User: What is the target, and where is its site?

Expert: It is a GIY-YIG domain-containing protein from a viral metagenome, possibly just one domain. The site combines several strands with neighbouring loops and helical residues, largely near the C-terminus.

User: The binder is an antibody Fv, numbered sequentially along each chain.

Target: MEGPWYCYILRNKNPQYAHLTYNGSTNSPKRRLRQHNEEISGGARYTHGRGGGWEIYALVTGFPDHKNALSCEWRIKHTLGQPGKRPPHHCGMRGRIIGLGEVLKLDRWTKQCAMANKDMNLTLYLAHDVVGLIDVETLPANIDMFAGIPEF

Starting design: VH: QVQLVQSGAEMKKPGSSVKVSCKASGGTSRILELDWVRQAPGQGLEWMGGIDSSIVDKKYAEKFQGRLTITADRATNTAYMELSSLRFEDTAIYYCARGQWRSPSLNYFYYWGQGTLVTVSS VL: DIVMTQSPLSLPVTPGEPASISCRSNQSLLHNNGLNYLNWYLQRPGQSPQVLIYFSSTRAPGVPDRFSGSGSGTDFTLKISRVEAEDVGVYYCMQRKHRRATFGPGTKVDIK

Predicted structure:
Amino acid sequence: MEGPWYCYILRNKNPQYAHLTYNGSTNSPKRRLRQHNEEISGGARYTHGRGGGWEIYALVTGFPDHKNALSCEWRIKHTLGQPGKRPPHHCGMRGRIIGLGEVLKLDRWTKQCAMANKDMNLTLYLAHDVVGLIDVETLPANIDMFAGIPEF
Amino acid sequence: QVQLVQSGAEMKKPGSSVKVSCKASGGTSRILELDWVRQAPGQGLEWMGGIDSSIVDKKYAEKFQGRLTITADRATNTAYMELSSLRFEDTAIYYCARGQWRSPSLNYFYYWGQGTLVTVSS
Amino acid sequence: DIVMTQSPLSLPVTPGEPASISCRSNQSLLHNNGLNYLNWYLQRPGQSPQVLIYFSSTRAPGVPDRFSGSGSGTDFTLKISRVEAEDVGVYYCMQRKHRRATFGPGTKVDIK
């Protein structure tokens, strides 16, 4: 059993990059964030060259394995379930959270997922300033939601 | 309504250990994140440590590192603290505390247990 | 470590009159999201603590509007506009900007 695995969404604290977001998955959020912030090697091309400033503002965990987390990561990036751009209302700092809320209502991340989402115990963490963008009453009962991002 | 119900008072000798339980009940409340706070007689509140089962994380105040263990059992919806090598100054009321259910903030304590008095005397 | 102080430590009050409690942190509790991670608790005699105010100024559900919180950064204030007999107890500020919470020493509010 590997774990725990996380899906995360980043925003940038620098006002000139406040329009940028990035999502990924990891089993080590602290180390991964340091990579994105260029404190250690191994970040992503998209997050490179921004002078750091990246922070996690949405975090999901409770996946049964790495493969499931990767499927969720893909679906967070492709909220309509197909390759290509997200619709405009799922883009940007606020739009990514709205899109995440829709992803979390799905029965499965993708057709190929062996496990129905309702059979997992998922936990969602949202930064306080975006927690209101997801109505907890609309989430499936197997998902617990917290205001605030854990420190790792 | 969510309730945190703790185990009963304990009388302990110096050098022994105590294990206090905290069970969440009511609604769909689950123990995912929970902290322990103690209060010696006539003293203020002191944070001891906490657990977040969702991220497999435990944190302890430095003064308790090495003798405090916090665990949680999701199946029974119960958290525990165990404090070893007890001293006279460990005499206190021990509280469990957590945020509000189904959108709790990680940054304040909303639900508190009733407290468990642990008396350490020879 | 974040250190919290409170002033005064003892506050005798007359019912119907205002009261004010100060809390100070040795580090800023202001987060980049604009919130101050400073909370106020009341512990009435023989009872568990209860949250009154969170994020410096937001009243918890069921808390009367005679309680208000203010301040930012390192300096915070809890005010009771008109003290009532049921307000007797010990008031604690607490920071939880970080996982390791820190309480102030408490302010004991008593009727004169």
């Amino acid at each position: 059993m590997e774990g725990p695995w996380y899906c995360y969404i980043l925003r940038n604290k620098n006002p000139q990059y406040a329009h940028l977001t990035y999502n990924g998955s990891t089993n080590s959020p602290k180390r991964r964030l340091r990579q994105h912030n260029e404190e250690i090697s191994g970040g992503a091309r998209y997050t490179h060259g921004r002078g750091g400033g990246w922070e996690i503002y949405a975090l999901v965990t409770g996946f049964p394995d790495h493969k499931n987390a990767l499927s969720c990561e893909w679906r967070i990036k492709h909220t309509l379930g197909q390759p290509g751009k997200r619709p405009p209302h799922h883009c940007g700092m606020r739009g990514r959270i709205i899109g995440l809320g829709e992803v979390l209502k799905l029965d499965r991340w993708t057709k190929q997922c062996a496990m129905a989402n309702k059979d997992m115990n998922l936990t969602l963490y949202l930064a306080h300033d975006v927690v209101g963008l997801i109505d907890v009453e609309t989430l499936p009962a197997n998902i617990d939601m917290f205001a605030g991002i854990p420190e790792f | 309504q969510v309730q945190l119900v703790q185990s009963g008072a304990e009388m302990k000798k110096p050098g022994s250990s105590v294990k206090v339980s905290c069970k969440a009940s009511g609604g769909t409340s689950r123990i995912l994140e929970l902290d322990w706070v103690r209060q010696a007689p006539g003293q203020g509140l002191e944070w001891m440590g906490g657990i977040d089962s969702s991220i497999v994380d435990k944190k302890y105040a430095e003064k308790f590192q090495g003798r405090l263990t916090i665990t949680a059992d999701r199946a029974t919806n119960t958290a525990y603290m165990e404090l070893s090598s007890l001293r006279f100054e460990d005499t206190a009321i021990y509280y469990c505390a957590r945020g509000q259910w189904r959108s709790p903030s990680l940054n304040y304590f909303y639900y508190w247990g009733q407290g468990t008095l642990v008396t350490v005397s020879s | 470590d974040i250190v919290m102080t409170q002033s005064p430590l003892s506050l005798p009050v007359t019912p119907g009159e205002p009261a004010s409690i100060s809390c100070r942190s040795n580090q800023s509790l202001l987060h980049n999201n604009g919130l101050n991670y400073l909370n106020w608790y009341l512990q009435r005699p023989g009872q568990s603590p209860q949250v009154l105010i969170y994020f410096s100024s937001t009243r918890a559900p069921g808390v009367p509007d005679r309680f208000s919180g203010s301040g930012s950064g390192t300096d915070f204030t809890l005010k009771i506009s008109r003290v009532e007999a049921e307000d007797v107890g010990v008031y604690y500020c607490m920071q939880r900007k970080h996982r390791r919470a820190t309480f102030g020493p408490g302010t004991k509010v008593d009727i004169k």

Expert: All structures and binding changes here are computed predictions, unconfirmed by measurement.

User: Light-chain Asn33 rests against target Asp129. With glutamate in its place, is predicted binding tighter, looser or the same?

Expert: Much tighter, making this the working design. Glu33 packs against target His128 and Asp129 and hydrogen-bonds to their backbone. That grip apparently outweighs Asp129's like charge and a lost hydrogen bond between heavy-chain Asn107 and His128.

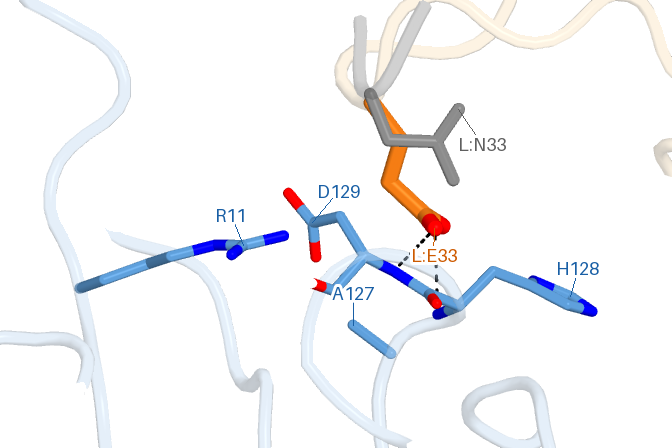
Glutamate in place of light-chain Asn33 near target His128 and Asp129, with the old side chain gray, the new orange and target residues blue. Here and below, any dashes link polar atoms that lie close in one sampled model; the discussion ignores those that don't recur across predictions.

User: Heavy-chain Val56 touches target Pro4, while heavy-chain Arg102 touches Val136 and salt-bridges Glu137. Is putting tyrosine at 56 and methionine at 102 neutral?

Expert: No, it is predicted to be very detrimental, and no reliable complex emerges. Methionine cannot form the salt bridge and tyrosine may crowd Pro4, but their effects cannot be separated.

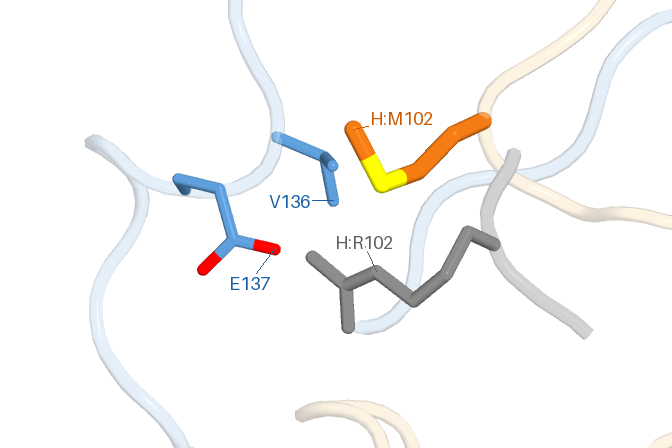
Methionine in place of heavy-chain Arg102, with target Val136 and Glu137.

User: Heavy-chain Asp52 and Ser105 hydrogen-bond to target Tyr125 and His128, respectively. Say we put serine at 52 and aspartate at 105: gain, loss or no real change?

Expert: A large predicted loss. Neither new residue holds a steady contact, and the binder shifts, losing contacts with target Thr123 and Phe146. Either substitution could be responsible.

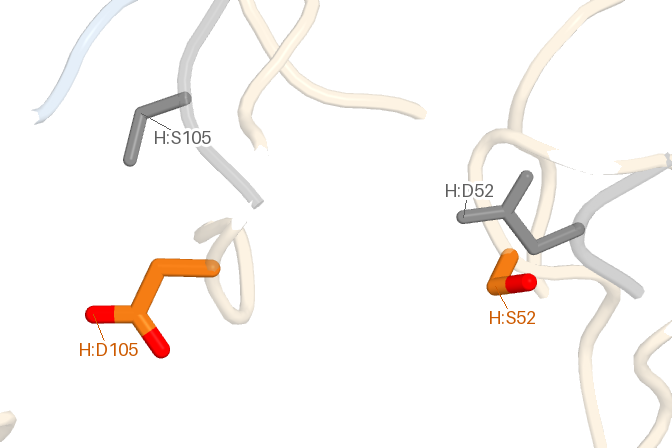
Serine in place of heavy-chain Asp52 and aspartate in place of Ser105, with the old binder laid onto the new pose and no target residue near enough to draw.

User: Is leucine alone in place of heavy-chain Ser105, the partner of target His128, predicted to strengthen or weaken binding?

Expert: To weaken it greatly, leaving the binder's placement uncertain. Leucine adds bulk and has no hydroxyl, so this spot probably suits a small hydrogen-bonding side chain.

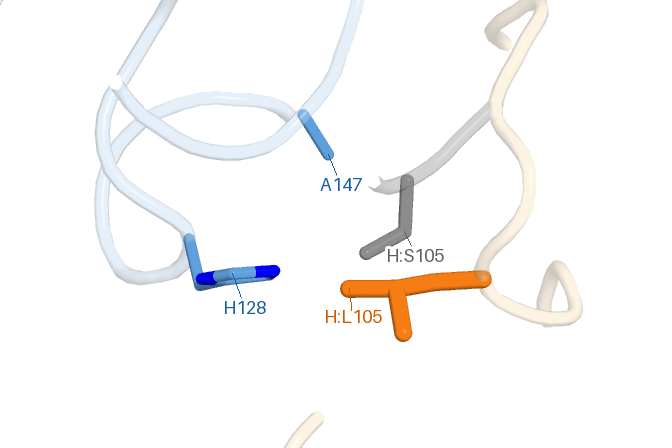
Leucine in place of heavy-chain Ser105, with target His128 and Ala147.

User: Heavy-chain Ile55 nestles among target Tyr6, Tyr125, Pro150 and Phe152, with a backbone hydrogen bond to Tyr6. What is the verdict on aspartate there?

Expert: Much looser predicted binding, with no dependable pose. Burying a charge among these rings would be costly and would sacrifice isoleucine's nonpolar packing.

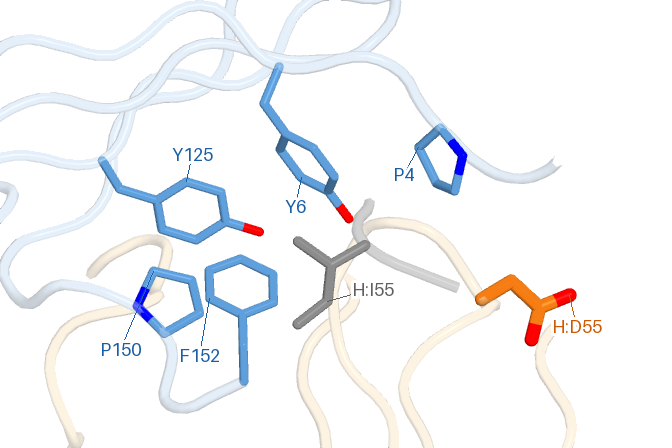
Aspartate in place of heavy-chain Ile55, laid onto the earlier pose, with target Tyr6, Tyr125, Pro150 and Phe152.

User: Heavy-chain Asp52 bonds to target Tyr125, and heavy-chain Ser103 grazes Val136 and Met145. Are leucine at 52 and glycine at 103 neutral together?

Expert: Yes, about neutral in the prediction, so the working design stays. Leu52 packs against target Pro150, Gly103 only brushes the surface, and heavy-chain Ser54 switches its hydrogen bond from Thr123 to Tyr125. These gains may offset lost contacts with target Pro4 and Tyr6.

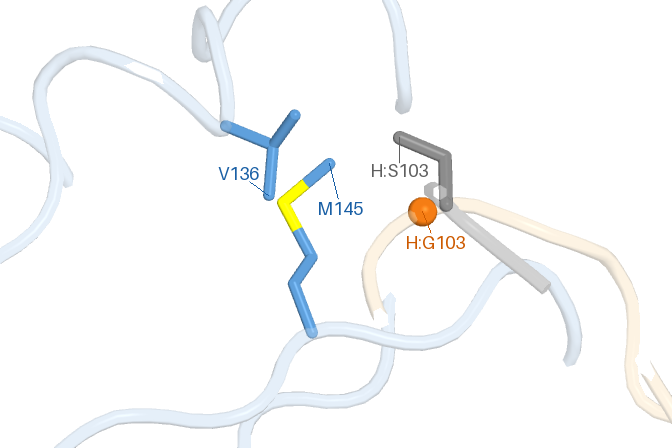
Glycine in place of heavy-chain Ser103, with target Val136 and Met145.

User: Heavy-chain Arg30 salt-bridges target Asp144 and hydrogen-bonds to Ala141's backbone. Say we put leucine there: gain, loss or little change?

Expert: A large computed loss, without a trustworthy pose. Leucine can make neither interaction, suggesting that this pairing of charges anchors the binder.

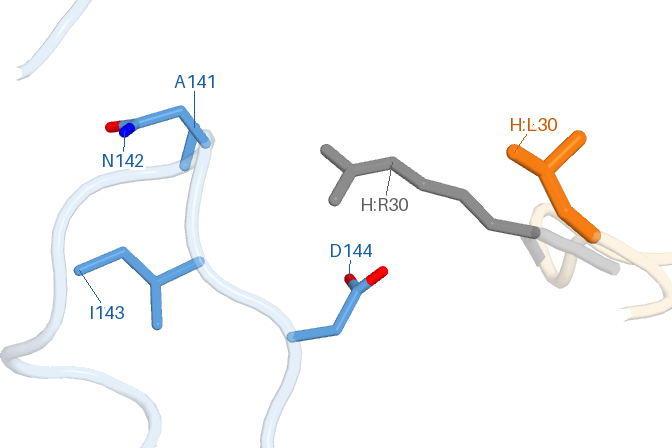
Leucine in place of heavy-chain Arg30, with target Ala141 and Asp144.

User: Heavy-chain Trp101 has no steady target contact, while Arg102 beside it meets target Val136 and Glu137. Would threonine at 101 and lysine at 102 strengthen or weaken binding?

Expert: They are predicted to strengthen it, and both join the working design. Lys102 keeps the salt bridge and now packs against Glu137, while Thr101 makes no lasting contact. Lysine may fit better, or threonine may ease the loop's shape; neither is tried alone.

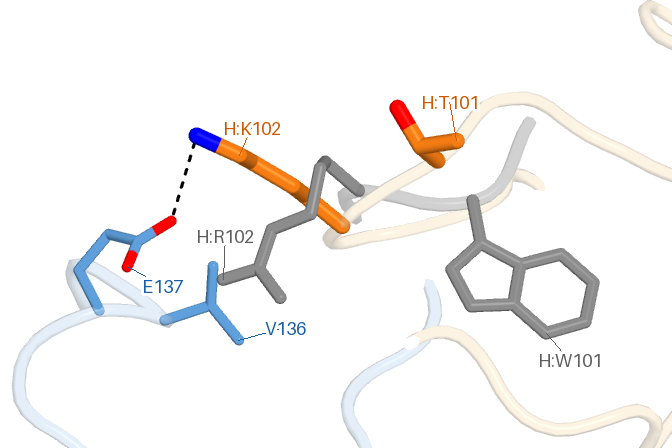
Threonine in place of heavy-chain Trp101 and lysine in place of Arg102, with target Val136 and Glu137.

User: Heavy-chain Ser103 skims target Val131, Met145 and Ala147. Heavy-chain Pro104 lies against Phe146 and bonds backbone to backbone with Ala147. Glycine at 103 with valine at 104: tighter, looser or the same?

Expert: Looser, as modelled. Gly103 gains a backbone hydrogen bond with Met145 and Val104 keeps the one with Ala147, but position 104 and heavy-chain Glu33 both lose their packing on Phe146. Replacing proline and adding glycine may also leave the loop too flexible.

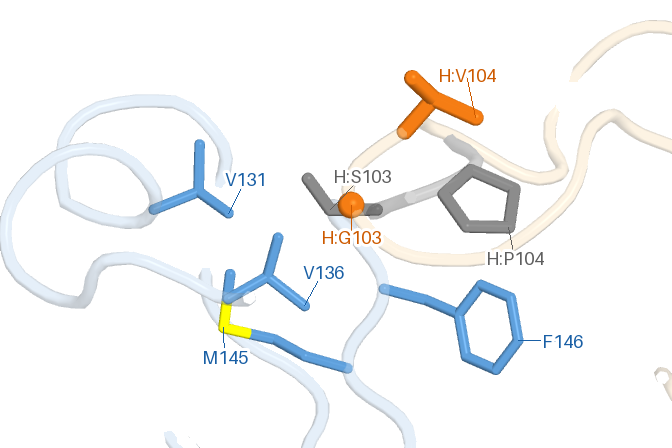
Glycine in place of heavy-chain Ser103 and valine in place of Pro104, with target Val131, Met145 and Phe146.

User: Heavy-chain Leu106 contacts target Tyr125, Phe146, Gly148, Ile149 and Pro150, and its backbone bonds with Ala147. Is phenylalanine a neutral substitution?

Expert: No, the prediction is strongly detrimental, with no convincing complex. Both residues are hydrophobic, so the pocket is probably too snug for a rigid ring.

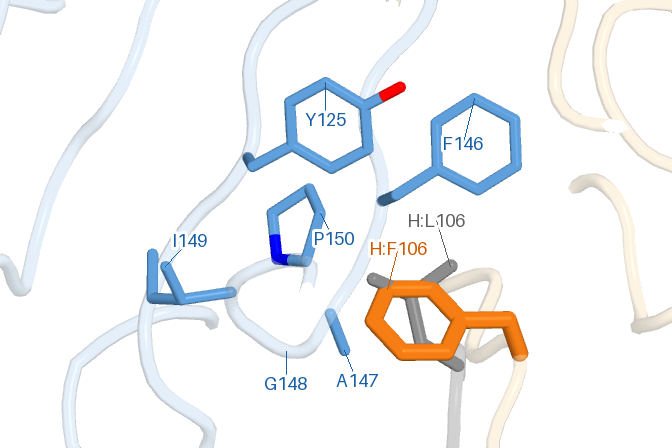
Phenylalanine in place of heavy-chain Leu106, with target Tyr125 and Phe146 through Pro150.

User: Light-chain His31 makes only glancing contact with target Glu55. Suppose asparagine replaces it: gain, loss or no real change?

Expert: A large predicted loss, with the pose in doubt. So faint a contact does not explain this; histidine may support its own loop.

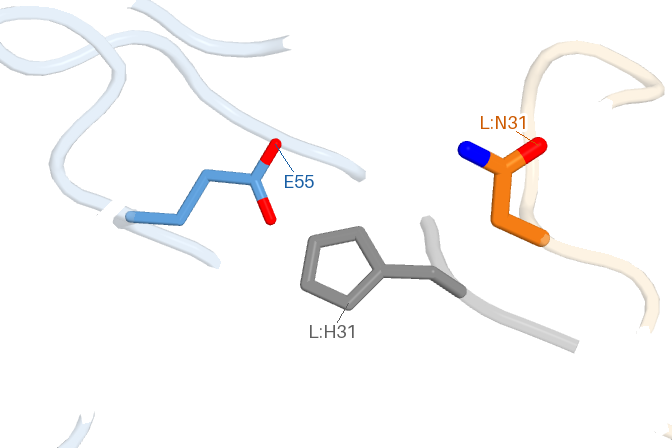
Asparagine in place of light-chain His31, with target Glu55.

User: Heavy-chain Val56 and Pro104 sit against target Pro4 and Phe146, respectively. Would isoleucine at 56 and alanine at 104 strengthen or weaken binding?

Expert: They are predicted to weaken it greatly. Ile56 still touches Pro4, and Ala104 keeps the backbone bond to target Ala147 but leaves Phe146. Heavy-chain Lys102 also loses its salt bridge. Both designs lacking proline lose Phe146 packing, which suggests proline matters, though neither isolates it.

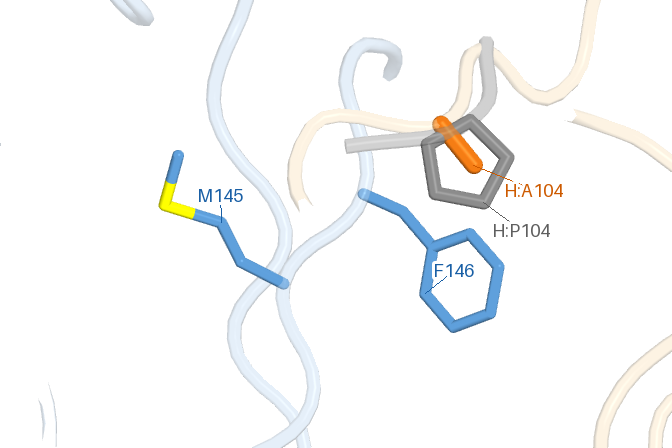
Alanine in place of heavy-chain Pro104, with target Met145 and Phe146.

User: Heavy-chain Ile55 fills the target's aromatic patch around Tyr6, while light-chain Lys97 has no steady contact. What is the verdict on valine and arginine in their respective places?

Expert: Far looser in the prediction, with no settled pose. Valine, one carbon smaller, may underfill the patch, although arginine could also contribute.

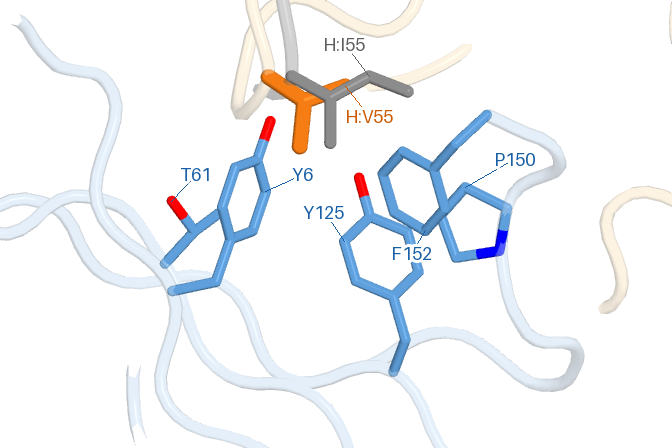
Valine in place of heavy-chain Ile55, with target Tyr6, Tyr125, Pro150 and Phe152.

User: Heavy-chain Ser54 touches and hydrogen-bonds to target Thr123. Is alanine in its place neutral?

Expert: No, it is predicted to be beneficial, and enters the working design. Ala54 keeps the packing without the hydrogen bond. Perhaps that bond never repays the cost of stripping water from serine's hydroxyl.

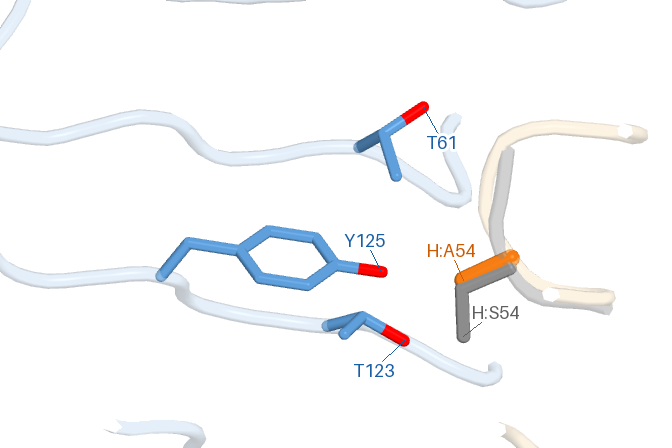
Alanine in place of heavy-chain Ser54, with target Thr61, Thr123 and Tyr125.

User: Say we put glutamate in place of heavy-chain Asp52, which hydrogen-bonds to target Tyr125. Gain, loss or no real change?

Expert: A large computed loss. Glu52 gives up that bond and only grazes target Pro150, while packing on target Asn121 and Glu137 disappears elsewhere. Since leucine is tolerated here alongside Gly103, a poorly placed charge seems a likelier cause than the missing bond alone.

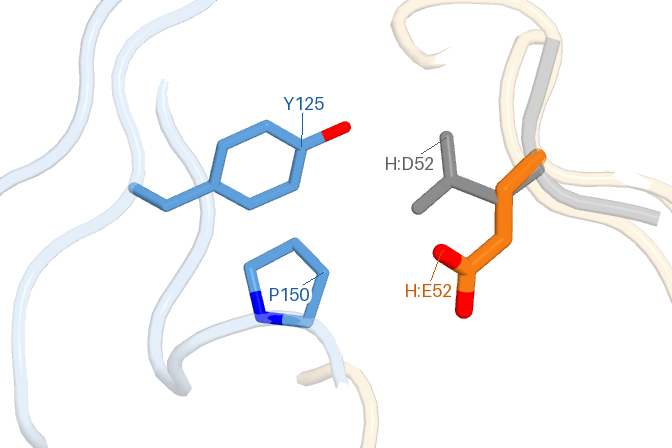
Glutamate in place of heavy-chain Asp52, with target Tyr125 and Pro150.

User: Which design is best overall?

Expert: The one carrying light-chain Glu33 and heavy-chain Ala54, Thr101 and Lys102. It is predicted to bind far better than the start, with a confidently modelled interface.

Final design: VH: QVQLVQSGAEMKKPGSSVKVSCKASGGTSRILELDWVRQAPGQGLEWMGGIDSAIVDKKYAEKFQGRLTITADRATNTAYMELSSLRFEDTAIYYCARGQTKSPSLNYFYYWGQGTLVTVSS VL: DIVMTQSPLSLPVTPGEPASISCRSNQSLLHNEGLNYLNWYLQRPGQSPQVLIYFSSTRAPGVPDRFSGSGSGTDFTLKISRVEAEDVGVYYCMQRKHRRATFGPGTKVDIK

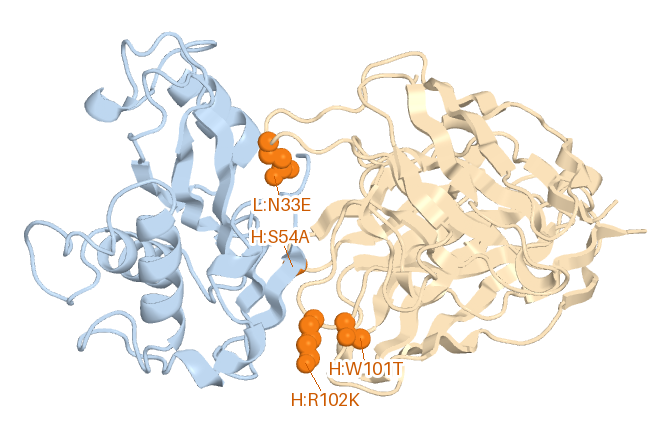
The whole final complex, with the target pale blue, the binder pale orange and the substituted side chains as orange spheres.

User: What does this target want from a binder?

Expert: The predictions favor closely fitted nonpolar side chains at the core: heavy-chain Ile55 and Leu106 against the target's aromatic residues and Pro150, probably Pro104 against Phe146, and little Ala54 against Thr123.

Around that core, they favor positive charges at heavy-chain 30 and probably 102, facing target Asp144 and Glu137. Target His128 suits hydrogen-bonding partners, with heavy-chain Ser105 and light-chain Tyr37 beside it and light-chain Glu33 reaching its backbone. Heavy-chain Asp52 and light-chain His31 are worth keeping.

On the heavy chain, the predictions argue against leucine at 30 or 105, glutamate at 52, negative charge at 55 and an aromatic ring at 106. Even a conservative substitution can spoil the modelled fit.